Our target is a ketosteroid isomerase-like protein from Actinomycetes. The site is a largely helical surface, rich in alanine and glycine and bordered by loops, and facing it is a 90-residue minibinder. Every effect on binding that I describe comes from computation rather than experiment, and so does every structure.

Here is the target: MPEAQIVFRAVDAQDLDTMTALFAADGRFIFGNQEPLVGIEAILGGNAAFFATVQGVAHRINRVFTVDATTIAETDVTYTRLDGKEVTLPTVSIWDVDAAGLITSYQVYADLGPVYAA

And here is the starting binder: MEKLRKFLRKFFSKVKGYDDKGDVLRALYELLKLRKNTSDPDERELILYYMLKIILRYEHYIGPNFAFFARRNPLVGDDFDVNSPNDNLN

This is the structural model for those sequences.
Amino acid sequence: MPEAQIVFRAVDAQDLDTMTALFAADGRFIFGNQEPLVGIEAILGGNAAFFATVQGVAHRINRVFTVDATTIAETDVTYTRLDGKEVTLPTVSIWDVDAAGLITSYQVYADLGPVYAA
Amino acid sequence: MEKLRKFLRKFFSKVKGYDDKGDVLRALYELLKLRKNTSDPDERELILYYMLKIILRYEHYIGPNFAFFARRNPLVGDDFDVNSPNDNLN
């Protein structure tokens, strides 16, 4: 069971090795209304596309709930825009793990409209 | 810089032949890794330039949202050409 702190530190640092180690080979990553990214290479490639659109992200954990194989993490996420402005938004991340503790499904619920507003 | 520019031109020329979403996403992942391990600001900018080329050329694989956001990057100007293997960064 990956701890939420470990997950978000890896994302914030763009720690691709740790992110690769967290997911099952056929794991899924879903961000908002986007099509699912399936498999580690798709997940990392899609995250690479995201990281090209912002200068950085930083998660601050508010609450974490773990029920069986599911973790629900409530966070405030600060996005540093390409123009240098910071935007902080409430976000919920939910992930399920398999018997080996690898993430099989990771879904982010967030409205990123303010990150990309004029 | 010249060595990196030569590498990226060859890399992008190879990527232009890709017809699979997985291969394209893998290419982006490789450039992200390269950029993370590069400290020179001008080299980091050149790598990002080629990441943007891939994102915009393969919008149908990457998705319209990321392509939309990529176009807001200052490096994507009027003369940005997703078909050219060259960059316009001095």
């Amino acid at each position: 069971m990956p701890e939420a702190q470990i997950v978000f530190r890896a994302v914030d640092a763009q720690d691709l090795d740790t992110m690769t180690a967290l997911f099952a080979a056929d794991g899924r990553f879903i961000f908002g209304n986007q099509e699912p990214l399936v498999g580690i290479e798709a997940i990392l490639g899609g995250n690479a596309a995201f990281f090209a659109t912002v200068q950085g992200v930083a998660h601050r954990i508010n609450r974490v709930f773990t029920v069986d194989a599911t973790t629900i993490a409530e966070t405030d996420v600060t996005y540093t825009r390409l123009d240098g402005k910071e935007v902080t938004l409430p976000t919920v991340s939910i992930w399920d793990v398999d018997a080996a503790g690898l993430i099989t499904s990771y879904q982010v619920y967030a409205d990123l409209g303010p990150v990309y507003a004029a | 810089m010249e060595k990196l520019r030569k590498f990226l031109r060859k890399f992008f020329s190879k990527v232009k032949g890709y017809d699979d979403k997985g291969d394209v996403l893998r290419a982006l992942y490789e450039l992200l890794k390269l950029r993370k391990n590069t400290s020179d600001p001008d080299e980091r900018e050149l790598i990002l330039y080629y990441m943007l080329k891939i994102i915009l050329r393969y919008e149908h694989y990457i998705g319209p949202n990321f392509a939309f956001f990529a176009r807001r990057n200052p490096l994507v100007g009027d003369d940005f050409d997703v078909n050219s293997p060259n960059d316009n960064l001095n």

Each step makes replacements in the running best. Replaced residues are always the binder's, and the partners they touch are the target's.

## Step 1: N73M

We begin with N73M, at a loop residue resting on target L82. Computed binding holds steady, so we keep the starting design. Methionine reaches T53 as well, but binder F69 loses T53, perhaps an even trade.

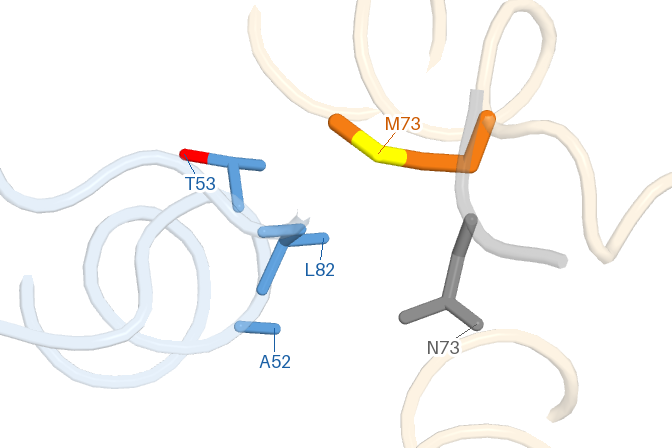
N73M near target A52, T53 and L82, with the old side chain gray, the new one orange and target residues blue. Each close-up shows one of several predicted models, with close polar atoms joined by dashes; only those that persist from model to model count as bonds in the text.

## Step 2: L32H, N73S

Now pair N73S, beside L82, with L32H in helix 2, where leucine touches L16, A48 and F51. Computed binding goes up sharply, and this becomes the running best. Histidine keeps those partners and hydrogen-bonds to the Q14 backbone, while serine only grazes L82. The added bond is a plausible cause, though we cannot separate the two replacements.

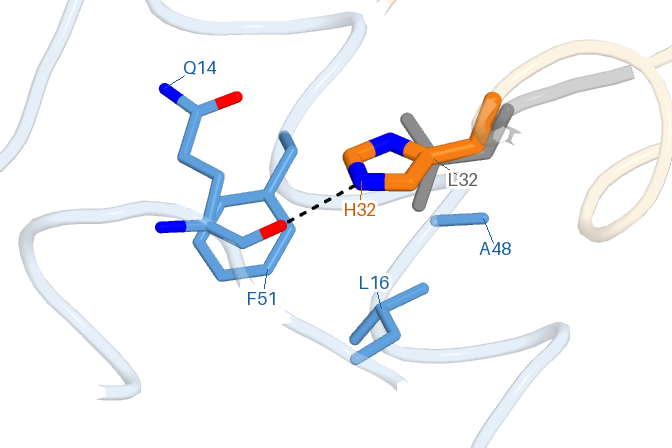
L32H among target Q14, L16, A48 and F51.

## Step 3: Y29V, K36N, A70S

Binder Y29 lies on L16 and L44 and hydrogen-bonds to D17, K36 bonds to the A13 backbone, and A70 brushes T53. Replacing all three gives a poorer predicted binder. N36 adds a bond to the Q14 backbone, but valine cannot bond to D17, and losing tyrosine's ring and hydroxyl may outweigh that gain.

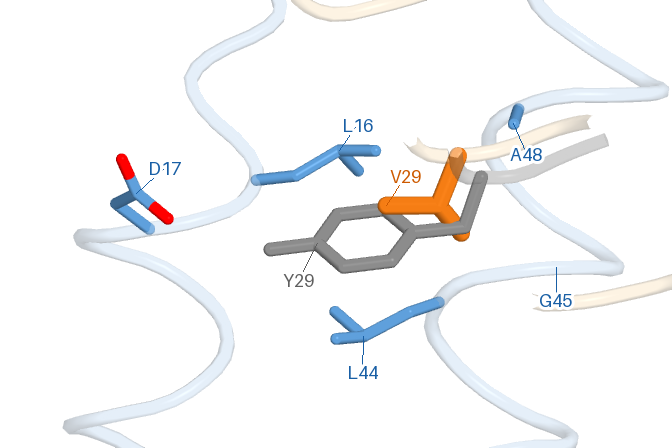
Y29V with target L16, D17 and L44.

## Step 4: R72E, P74K

Binder R72 touches Y116 and A118 and bonds to the A117 backbone, close to the target's positive R81. P74 rests on L82. Glutamate and lysine here are expected to hurt. The like-charge pairing goes, but E72 merely skims Y116 and K74 finds no stable partner, so lost contact probably dominates.

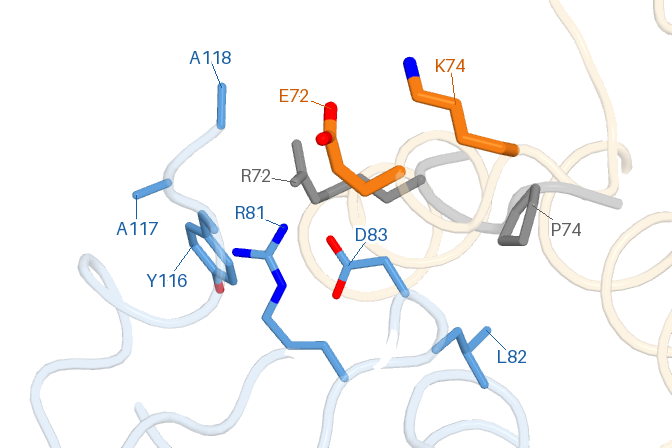
R72E and P74K near target R81, L82 and Y116 to A118.

## Step 5: R35K, L52F, R72Y

This time R72 becomes tyrosine, alongside replacements at R35, which grazes F51, and L52, which touches A52. Computed binding goes down. K35 loses touch, yet F52 adds L82, and Y72 meets R81 and D83 while bonding to the Y116 and A117 backbones. The contacts don't explain the decline.

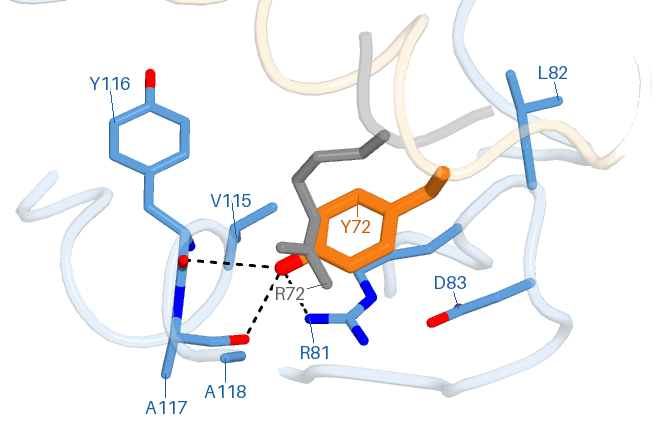
R72Y with target R81, D83, Y116 and A117.

## Step 6: R26K

What about R26K, where arginine forms a salt bridge with E41? Predicted binding is essentially unchanged, and arginine stays. Lysine makes no lasting contact, which suggests the bridge contributes little.

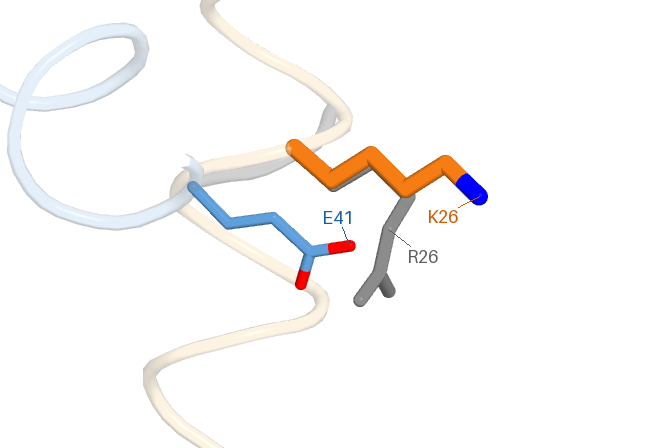
R26K beside target E41.

## Step 7: A70L

A70L enlarges a helix 4 residue that just brushes T53. The result is a far poorer predicted binder. Leucine does sit against T53, but its bulk may keep the helix from settling close to the target.

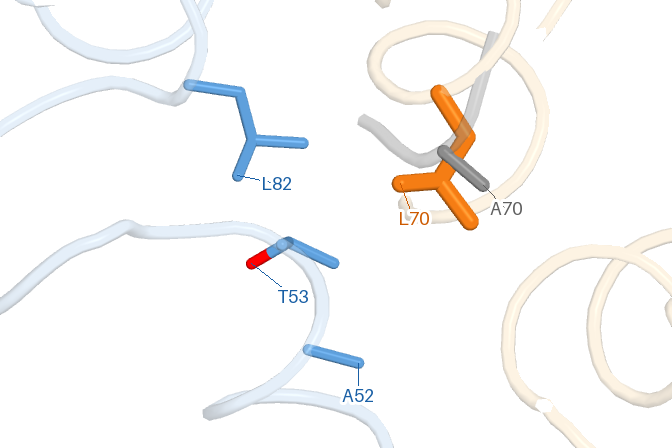
A70L near target A52, T53 and L82.

## Step 8: L48F, I55M, N65T

In helix 3, L48 rests on A52 and I55 on A49, while N65 in helix 4 touches Q34. With all three replaced, computed binding drops steeply. The binder can no longer be placed reliably, so we have no contacts to read. Crowding over the target's alanines is one guess.

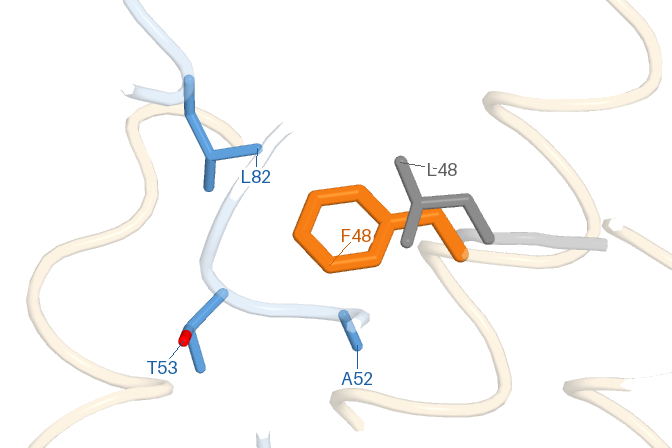
L48F with target A52, T53 and L82.

## Step 9: F66Y

F66Y adds a hydroxyl to a ring lying against Q34, A49 and F50. It is expected neither to help nor to hurt, so we leave it behind. Tyrosine keeps those partners and hydrogen-bonds to Q34, which may only repay the cost of taking the hydroxyl out of water.

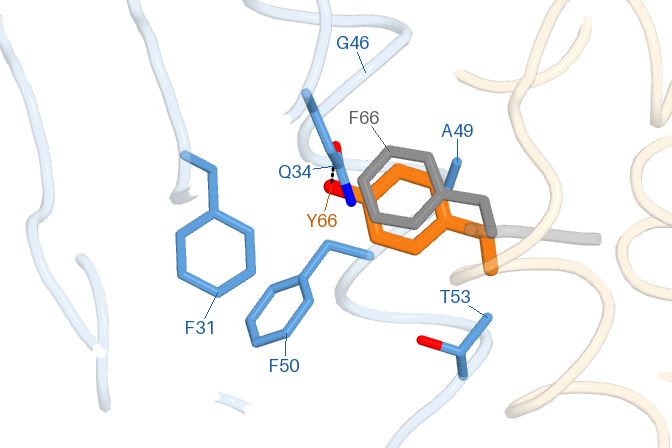
F66Y among target Q34, A49 and F50.

## Step 10: F69S

F69S removes a ring that touches T53 and Y116. Computed binding goes up, giving a new running best. Serine holds on to T53, binder F66 picks up Y116, and binder R72 trades A118 for R81 and D83. Removing the ring may let its neighbors settle more comfortably.

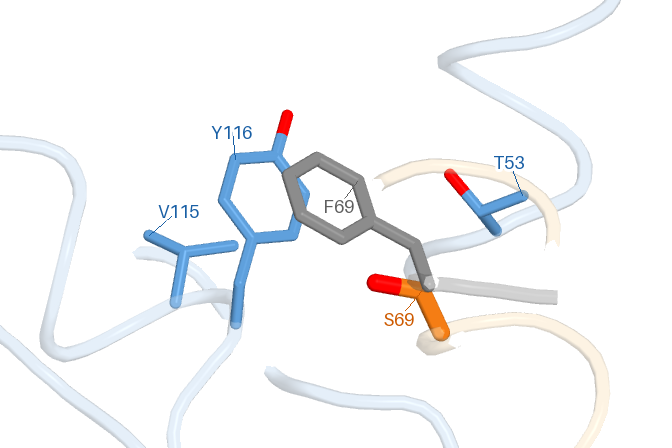
F69S near target T53, V115 and Y116.

## Step 11: H32W, F66H, S73I

Here we replace H32, with its bond to the Q14 backbone; F66, on Q34, A49, F50 and Y116; and S73, on L82. Together these are expected to hurt badly. Tryptophan loses Q14 and F51, H66 is left with just a hydrogen bond to Q34, and isoleucine stays on L82. Either the lost backbone bond or the lost nonpolar packing could be responsible.

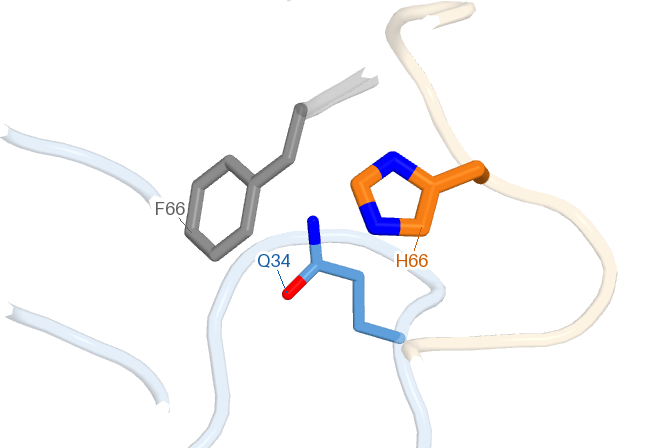
F66H beside target Q34, with the old binder laid onto the new pose.

## Step 12: A70L

A70L returns, now with serine next door and the alanine lightly touching T53 and L82. Computed binding again falls a long way. Leucine takes T53 while binder S69 moves off it, and binder N65 loses Y116, consistent with bulk displacing helix 4.

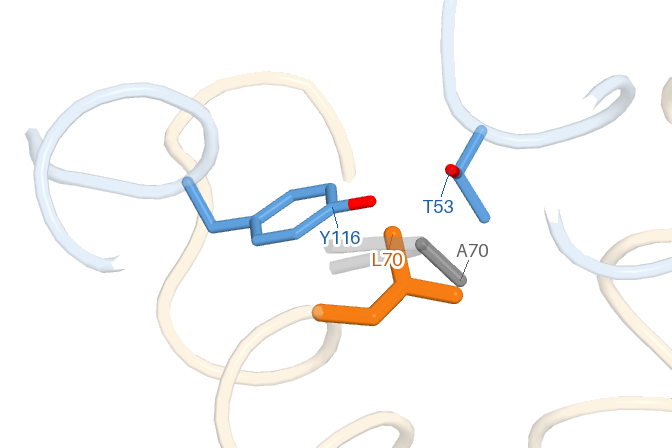
A70L near target T53 and Y116, with the old binder laid onto the new pose.

## Step 13: F68K, S69K

Next, lysines replace F68, which lies on Y116, and S69, on T53. Predicted binding hardly moves, and the running best stands. K68 nearly lets go of Y116, but K69 reaches it and hydrogen-bonds to T53, so the changes may cancel.

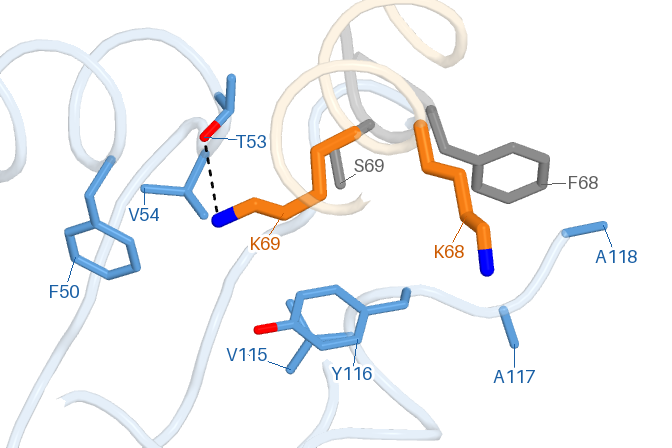
S69K and F68K near target T53 and Y116.

## Step 14: F66L

F66L puts a smaller hydrophobic side chain where the ring meets Q34, A49, F50 and Y116. This is a better predicted binder, and we carry it forward. Leucine gives up Q34 and Y116, keeps A49 and F50, and adds T53. Its branched shape probably fits this helical patch more snugly.

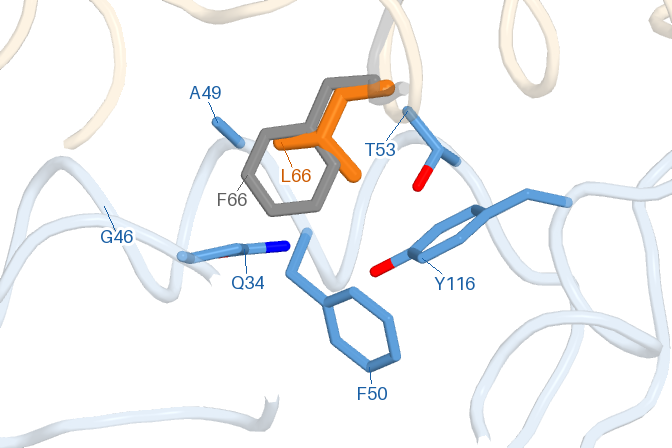
F66L among target Q34, A49, F50, T53 and Y116.

## Step 15: H32Q, L66A

Now L66A shortens that leucine on A49, F50 and T53, while H32Q replaces the histidine bonded to Q14. Down goes computed binding. Glutamine keeps L16, A48 and F51 but loses Q14, and alanine scarcely reaches T53. Both losses could contribute.

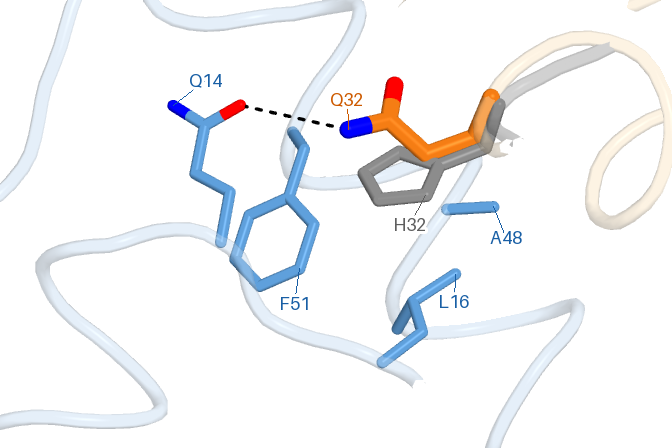
H32Q with target Q14, L16, A48 and F51.

## Step 16: L25V, N65S, S69T

Binder L25 covers A42 and G45, N65 touches Y116, and S69 touches T53. Replacing them makes a much poorer predicted binder. Valine shifts to E41, L44 and G45, S65 turns to Q34 and bonds to E35, and T69 adds Y116. Meanwhile binder L28 loses A49 and binder L66 loses T53. Valine and threonine branch near the backbone and may unsettle the helices, but no single cause is isolated.

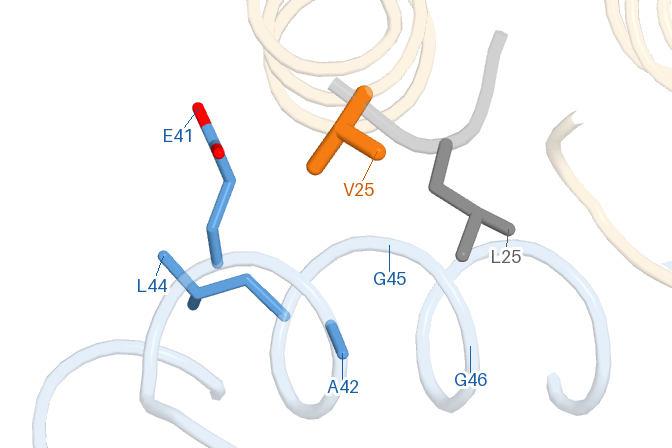
L25V near target E41, A42, L44 and G45.

## Step 17: I55W

I55W puts tryptophan where isoleucine rests on A49. Computed binding plunges, and no trustworthy pose emerges. The large ring likely lacks room, either against the target or among the binder's own helices.

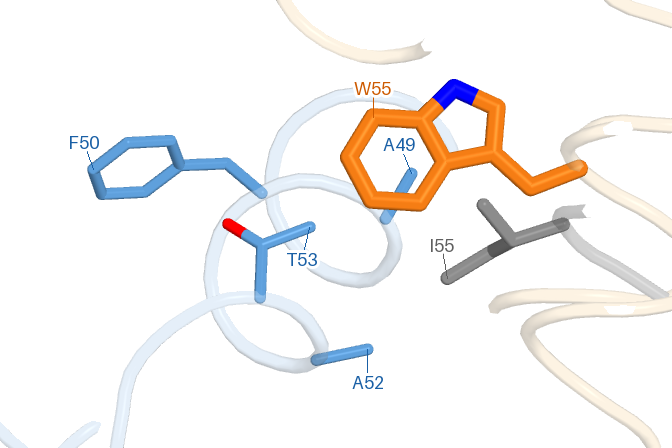
I55W with target A49, F50, A52 and T53.

## Step 18: G22L, L28M, F68A

Binder G22 has no regular partner, L28 sits on A49, and F68 now only skims Y116. These replacements are expected to help, and we keep them. L22 covers E41 and A42, M28 stays on A49, and A68 still grazes Y116. Leucine adds surface and favors a helix more than glycine does, which may explain the gain, though the credit belongs to the group.

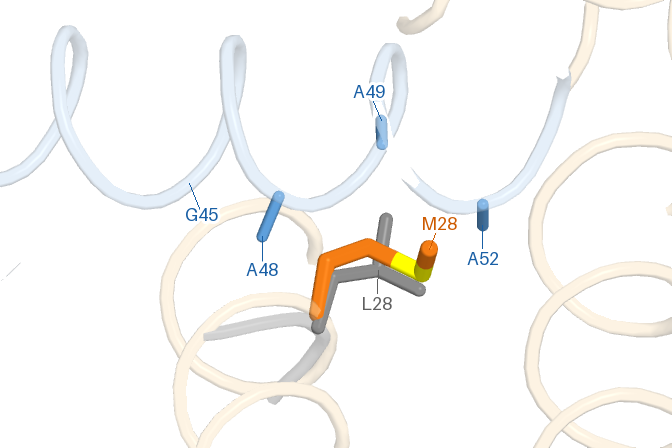
L28M near target G45, A48, A49 and A52.

## What this target wants

That last variant is the best overall, a far better predicted binder than the start. It carries G22L, L28M, L32H, F66L, F68A, F69S and N73S.

Here is its sequence: MEKLRKFLRKFFSKVKGYDDKLDVLRAMYELHKLRKNTSDPDERELILYYMLKIILRYEHYIGPNLAASARRSPLVGDDFDVNSPNDNLN

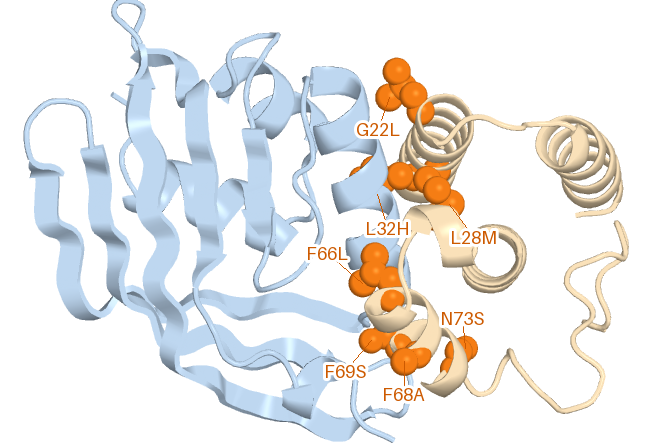
The final complex, with the target pale blue, the binder pale orange and side chains that differ from the start as orange spheres.

So what do the predictions favor? First, medium-sized nonpolar side chains over the target's small helical residues. Binder L22 and L25 cover the stretch from E41 to G45. Binder M28, I55 and L66 gather on A49, while binder L48 and M51 meet A52. At position 66, leucine is preferred to an aromatic ring.

Second, they favor polar groups at the edges. Binder H32 combines packing with a bond to the Q14 backbone, supported by Y29 on L16 and L44, and K36 at the A13 backbone, though these positions were only changed in groups. The same caution applies to keeping binder R72 near D83 and A118. At position 69, serine beats phenylalanine, and lysine appears tolerable.

Finally, they argue against extra bulk where the fit seems close, particularly leucine at binder position 70 and tryptophan at 55. And as position 66 shows, an added hydrogen bond can do less for computed binding than a change of shape.